User: Which surface of the transcriptional repressor TraM from Brucella cytisi does this 91-residue minibinder cover?

Target: MRSENDTDLATVIRPLIGLTQDLRLATLENIVIDAIRHHRDLVNKSDALFQSLPEECRSGQTTDNPEYVEYIKSAIDMHTHMSGLTTLLGVLGYVPDVN

Starting binder: MRRRKLSLEQLWRRAEFLAENIENYELQARRVEEMIRRAEENGGKSEKSKRALKTLRRYLESIRHVMRFLEELYLETLEEIEEAEEEEEEQ

Structure prediction before any mutation:
């Protein structure tokens, strides 16, 4: 499978663009603000889970450990959410003031 | 349709957002790199250990890919800021 992200990204982001095109600017801005806050929560969660990992899990040798699995899930969530967030920011056209 | 004329304030906010997330991705990369190093030093020769290491290396590649994307956008944003500042000085 070719791993060029332009094609894969277009397949993923086109439905998001379609869903958000007709929204009022204020509504879209609130969706993006919520998404930025959620992304920061995912980063914080992933960091906390990593910091609580037992030392043996940090070697990558304990794939069945529930704490390792939770960390991996959180890392996947954070990484995946970034793609959606960057797409929404592209639709909005600017980074809103979250604070 | 597409609007690109961002104010200087908006450009700096975009740069700050990108820098924040680049820093996070650098941290993630360092964590995975350390996991890989430890796995290489302490790893057994079992198939389970080899699969875990292969998975970590693939994940690291994915992290680096996104980080490069964010860095390209960050540099582009800094260029736009410089251009916007030059336009203000010409006025």
């Amino acid at each position: 499978m070719r791993s060029e992200n332009d094609t894969d990204l277009a397949t993923v982001i086109r439905p998001l663009i379609g869903l958000t095109q007709d929204l009022r600017l204020a509504t879209l801005e609130n969706i993006v603000i919520d998404a930025i806050r959620h992304h920061r929560d995912l980063v914080n969660k992933s960091d906390a889970l990593f910091q609580s990992l037992p030392e043996e899990c940090r070697s990558g040798q304990t794939t069945d450990n529930p704490e390792y699995v939770e960390y991996i899930k959180s890392a996947i969530d954070m990484h995946t959410h970034m793609s959606g967030l960057t797409t929404l920011l592209g639709v909005l056209g600017y980074v809103p003031d979250v604070n | 349709m597409r609007r690109r004329k961002l104010s200087l304030e908006q450009l700096w906010r975009r740069a700050e957002f990108l820098a924040e997330n680049i820093e996070n991705y650098e941290l993630q990369a360092r964590r995975v790199e350390e996991m890989i190093r430890r796995a290489e030093e302490n790893g057994g020769k079992s198939e389970k250990s080899k699969r875990a290491l292969k998975t970590l290396r693939r994940y690291l590649e994915s992290i680096r890919h996104v980080m490069r994307f964010l860095e390209e956008l960050y540099l582009e944003t800094l260029e736009e800021i410089e251009e916007a500042e030059e336009e203000e000085e010409e006025q």

Advisor: It covers a largely helical face and the loops at either end. The binder's first helix runs from target V95 and L89, past M82 and H79, to F50, meeting charged R40, D47 and E55 along its edge. The second helix adds contacts around target H79. All structures and outcomes here are model predictions, untested by experiment. Each design is compared with the reference, the best so far, which is initially the starting binder.

User: Would Q10N/R14Y strengthen the binder's grip on the target?

Advisor: No, the predicted grip is far weaker. In the reference's first helix, Q10 grazes target Y94 and R14 rests on target V95. Shortening one and making the other a rigid aromatic leaves no reliable binding arrangement, so the new contacts are unknown and neither substitution can be singled out.

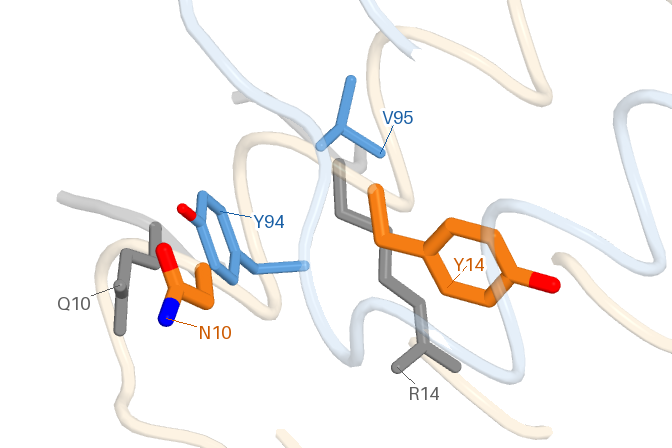
Q10N/R14Y beside target Y94 and V95, with old side chains gray, new ones orange and target residues blue. Only one of the repeated predictions is pictured each time, with dashes for its possible hydrogen bonds; the text follows the consensus of the predictions, so the two can differ.

User: Is L6H/S62R a stronger or weaker binder than the reference?

Advisor: Much weaker, by prediction. Binder L6, in the opening loop, brushes target G93 and Y94, while S62 in the second helix hydrogen-bonds to target H79. The variant cannot be placed with confidence. Arginine may be too large for the serine's space, though the histidine could also contribute.

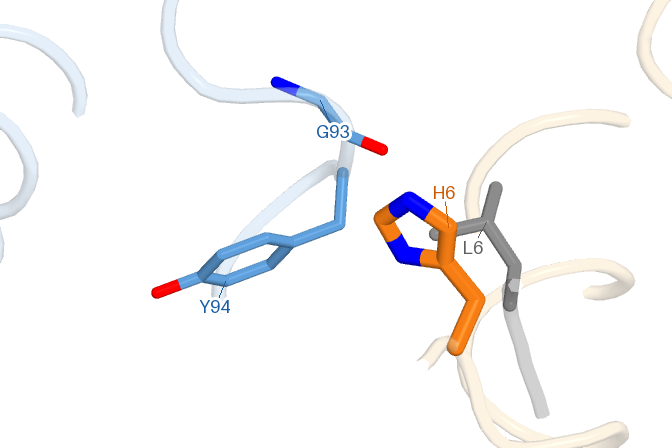
L6H near target G93 and Y94.

User: Does N21L/V66S sacrifice binding strength?

Advisor: No, predicted strength improves, and this design becomes the reference. In the first helix, N21 hydrogen-bonds to target H39 and touches M82. Leucine lies against both, and binder N24 takes over the bond to H39. In the second helix, serine at 66 only skims target H79, where valine sits snugly, and binder Y25 loses its bond to that histidine. A nonpolar side chain plausibly suits the methionine's surroundings, but the two substitutions share the credit.

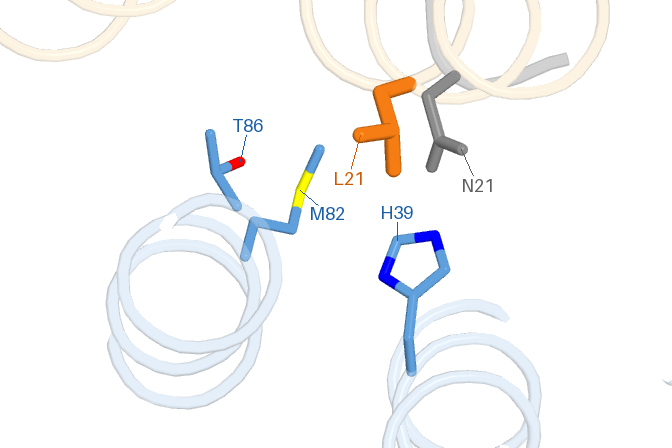
N21L among target H39, M82 and T86.

User: Would F69Q tighten the grip?

Advisor: No, modelled binding stays roughly where it is, and the reference stands. F69 in the binder's second helix leans on target T86, whereas glutamine finds no lasting partner. The bond from binder N24 to target H39 also goes, suggesting that neither contact is decisive alone.

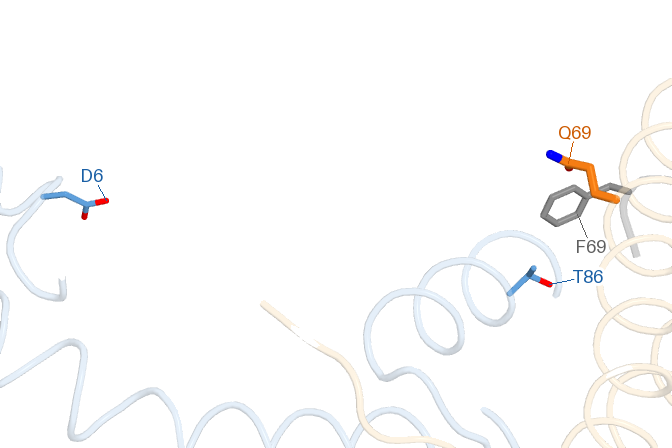
F69Q with target D6 and T86.

User: Is R31H stronger or weaker than the reference?

Advisor: Stronger in the predictions, so it is carried forward. Binder R31, in the first helix, forms a salt bridge with target D47 and lies against F50. Histidine hydrogen-bonds to both D47 and Y71 and nestles against them and F50. Nearby, binder Q28 gains a bond to target S46, and L27 reaches D47. A compact ring with two polar nitrogens seems to suit this part-aromatic, part-polar site better than a long, flexible cation.

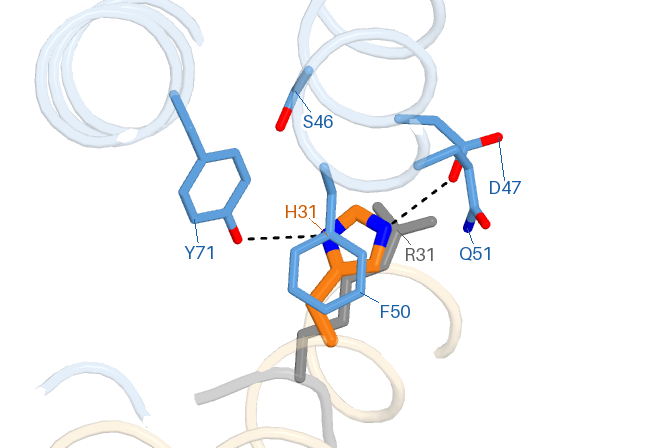
R31H amid target S46, D47, F50, Q51 and Y71.

User: Does Y25F/H31Y cost binding strength?

Advisor: Yes, predicted strength falls, and the reference is kept. In the first helix, phenylalanine at 25 retains the tyrosine's contacts with target H79 and M82 and adds M78. Tyrosine at 31 still touches target D47 and F50, but bonds to Q51 in place of D47 and Y71. Binder Y59 also loses hold of target H79. The lost histidine bonds are a plausible cause, though this pair cannot establish that.

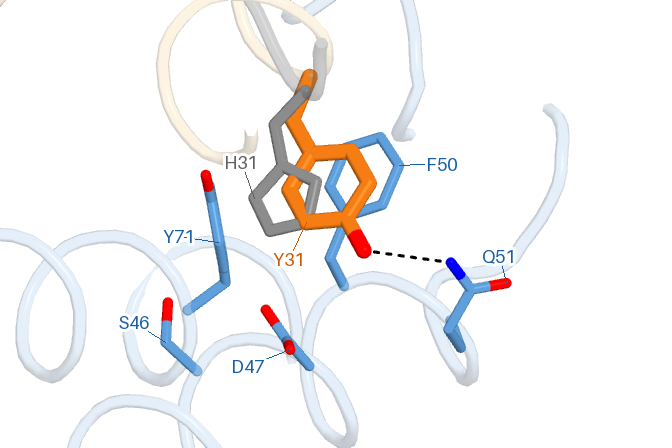
H31Y with target D47, F50, Q51 and Y71.

User: Would R14N/Y59L strengthen the grip?

Advisor: No, the computed grip weakens, so neither substitution is kept. Binder R14 only grazes target V95, and asparagine gains a hydrogen bond to its backbone, but neighboring R13 slips off target P96 and D97. In the second helix, Y59 rests on and bonds to target H79, while leucine merely brushes A75. Binder Y25 regains its bond to H79, yet the new bonds apparently fail to offset the losses.

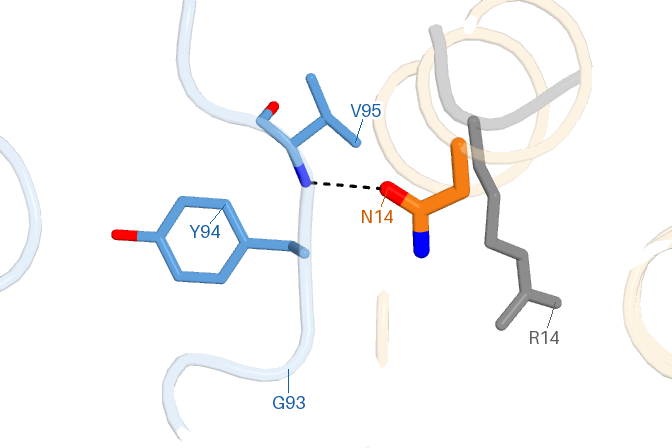
R14N beside target G93, Y94 and V95.

User: Is E20W a stronger or weaker binder?

Advisor: It is predicted to be weaker. E20 in the binder's first helix forms a salt bridge with target R40. Tryptophan lies against R40 and H39 but offers no negative charge, and binder L21 and N24 lose their respective contact and hydrogen bond with H39. The large ring probably intrudes on its neighbors while giving up a useful charge pair.

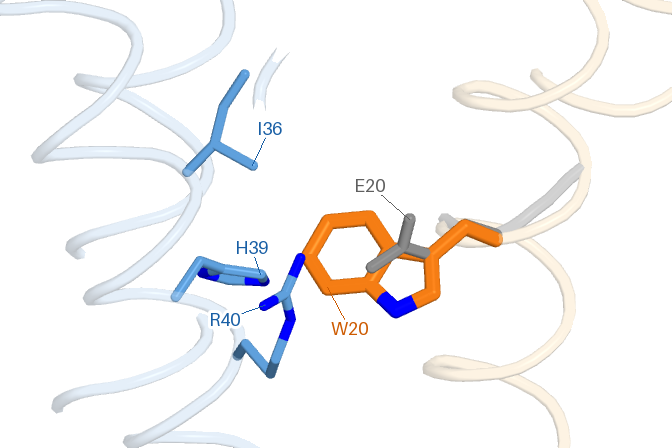
E20W near target I36, H39 and R40.

User: Does E20W/M35W give up binding strength?

Advisor: Yes, a great deal in the model, which finds no convincing way to seat this binder. Besides removing the bridge to target R40, it replaces M35, a flexible first-helix side chain lying against target F50 and R58. The drop exceeds that of E20W alone, so tryptophan at 35 seems to add harm in this combination, perhaps through its bulk.

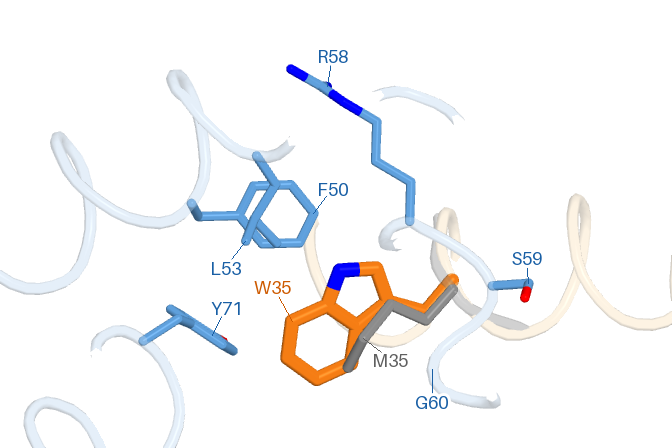
M35W, with the variant laid onto the earlier design's pose, near target F50, L53, R58 and Y71.

User: Would H31Y alone improve the grip?

Advisor: No, it loosens the predicted grip. Tyrosine bonds to target D47 and Q51 and touches F50, but loses the histidine's bond and contact with Y71. Binder Q28 also loses its bond to target S46. So H31Y is harmful even without Y25F. Both tyrosine variants miss Y71, suggesting that the longer side chain puts its polar group in a less useful place.

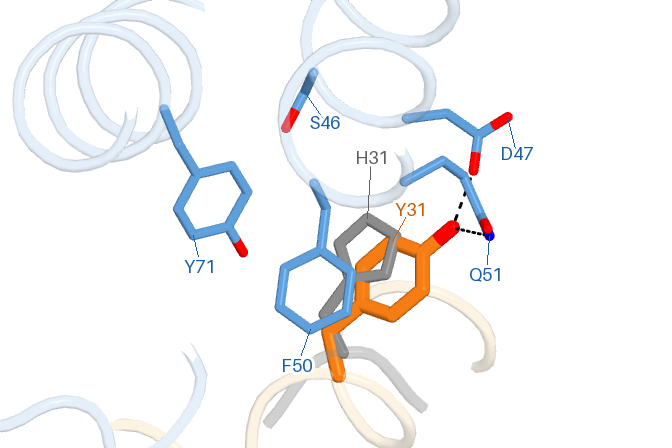
H31Y among target S46, D47, F50, Q51 and Y71.

User: Is L27K stronger or weaker than the reference?

Advisor: Neither, it is predicted to be about on par and is not adopted. L27 in the binder's first helix touches target D47. Lysine could in principle pair with that acid, but it only brushes target V43. A nearby opposite charge does not guarantee a salt bridge.

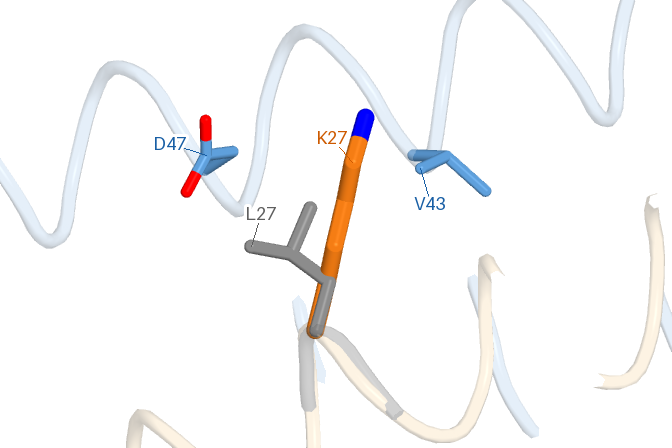
L27K near target V43 and D47.

User: Does M1T sacrifice any strength?

Advisor: No, predicted strength is preserved, and the reference stays. Neither methionine nor threonine at the tip of the binder's opening loop has a lasting target contact, which probably explains the indifference.

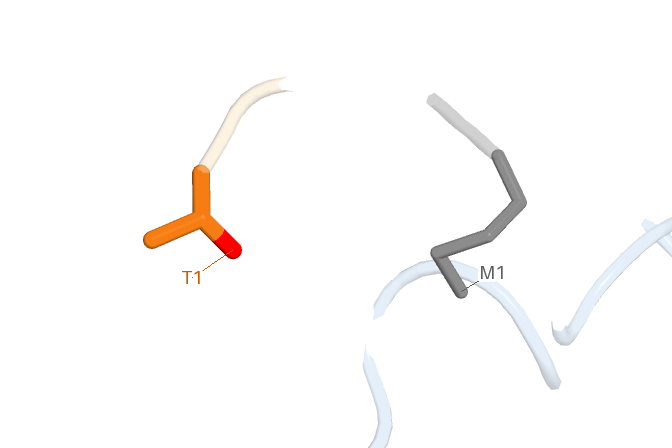
M1T, with the old binder laid onto the new pose and no target residue close enough to draw.

User: Would Q28F strengthen the hold on the target?

Advisor: Yes, it strengthens predicted binding and becomes the reference. Q28, in the binder's first helix, hydrogen-bonds to target S46 and touches M78. Phenylalanine gives up that bond but fits against V43, S46, A75 and M78. Burying a ring in this mostly nonpolar patch appears to outweigh both the bond and a lost contact between binder F17 and target L85.

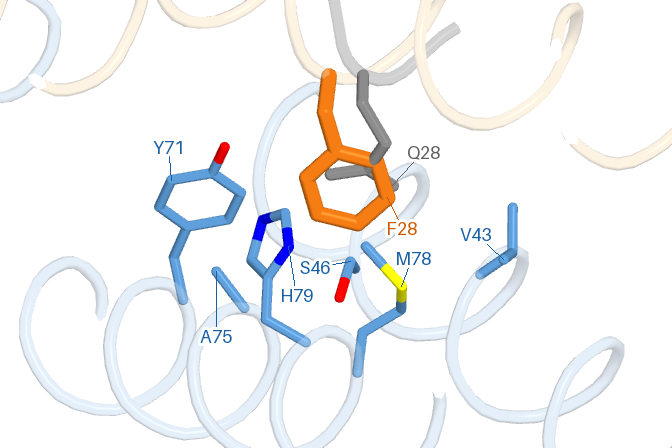
Q28F among target V43, S46, A75 and M78.

User: Is K48A a stronger or weaker binder?

Advisor: Neither, the prediction is about level, so K48 stays. This second-helix lysine only skims target T63, and alanine makes no persistent contact. Such a glancing touch seems to contribute little.

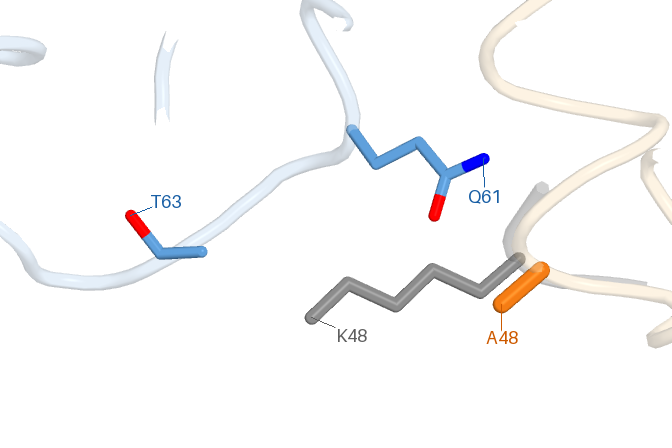
K48A near target Q61 and T63.

User: Does R3K cost any strength?

Advisor: No, computed strength holds, with no gain to carry forward. The substitution keeps a positive charge in the binder's opening loop, where neither side chain consistently meets the target.

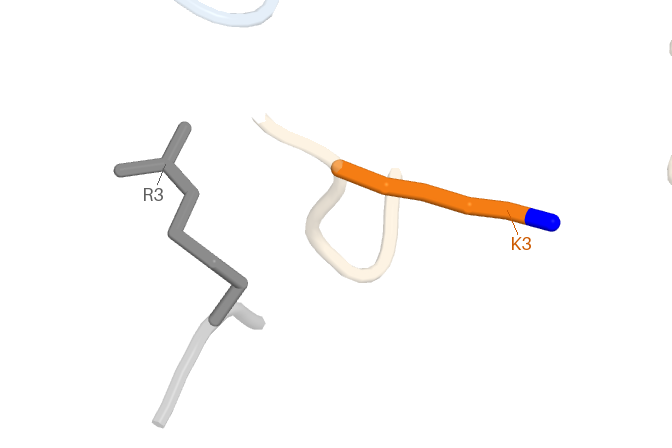
R3K, with the old binder laid onto the new pose and no target residue within drawing range.

User: Would M35F tighten the grip?

Advisor: No, predicted binding stays much the same, and M35 is retained. Phenylalanine keeps the methionine's contacts with target F50 and R58 and extends to L53, S59, G60 and Y71. The site evidently accepts a ring of this size, but the contacts do not explain why wider coverage brings no benefit.

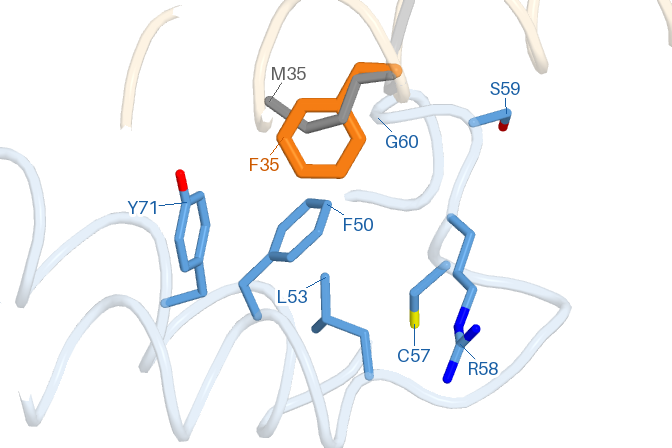
M35F with target F50, L53, R58, S59, G60 and Y71.

User: Is L21F/N24P stronger or weaker than the reference?

Advisor: Far weaker, according to the model. Phenylalanine at 21 keeps the leucine's contacts with target H39 and M82 and spreads to I36, R40 and V43. Proline at 24 still touches V43 but loses the asparagine's bond to H39. The binder shifts: S62 bonds to target H79, but L27 leaves target D47 and F28 comes away from V43 and S46. Proline lacks the backbone hydrogen a helix needs and may distort the first helix, although crowding by phenylalanine could also be responsible.

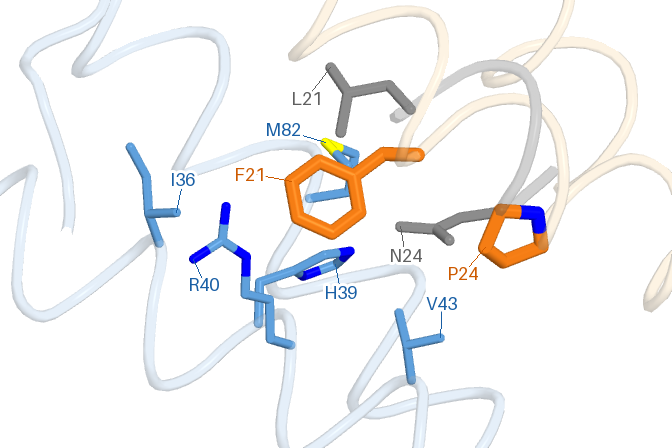
L21F/N24P beside target I36, H39, R40, V43 and M82.

User: Which design is best overall?

Advisor: The one carrying N21L/Q28F/R31H/V66S. It is predicted to bind far better than the starting binder, with a confidently modelled interface.

Final binder: MRRRKLSLEQLWRRAEFLAELIENYELFARHVEEMIRRAEENGGKSEKSKRALKTLRRYLESIRHSMRFLEELYLETLEEIEEAEEEEEEQ

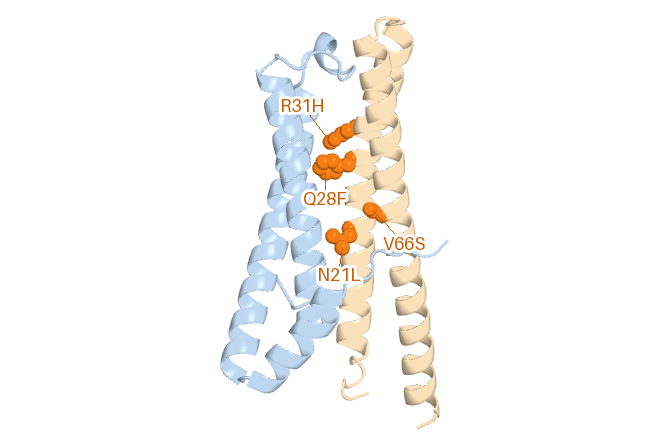
The whole final complex, with the target pale blue, the binder pale orange and side chains that differ from the start as orange spheres.

User: What does this target want from a binder?

Advisor: The predictions favor an intact first helix with nonpolar side chains along its middle and well-placed polar ones beside them. The clearest preferences are phenylalanine at binder 28, against target V43, A75 and M78; histidine at 31, linking target D47 and Y71; and glutamate at 20, facing target R40. Leucine at 21 appears to suit target H39 and M82, although its gain comes together with V66S.

Other contacts are worth preserving, though they are less directly tested. At one end, binder R13 and F17 cover the region around target V95. At the other, binder E34 and R38 pair with target R58 and E55, and methionine or phenylalanine at 35 covers target F50. Between them, binder N24 bonds to target H39, while Y25 and Y59 meet target H79.

The predictions disfavor tryptophan at binder 20 and tyrosine at 31. Tryptophan at 35, proline at 24, arginine at 62 and the loss of Y59 are also suspect, but appear only in paired substitutions. The changes tried at binder 1, 3, 27, 48 and 69 matter little. Extra contact alone is no guide: the modelled gains come where a side chain's size and chemistry seem to match the patch beneath it.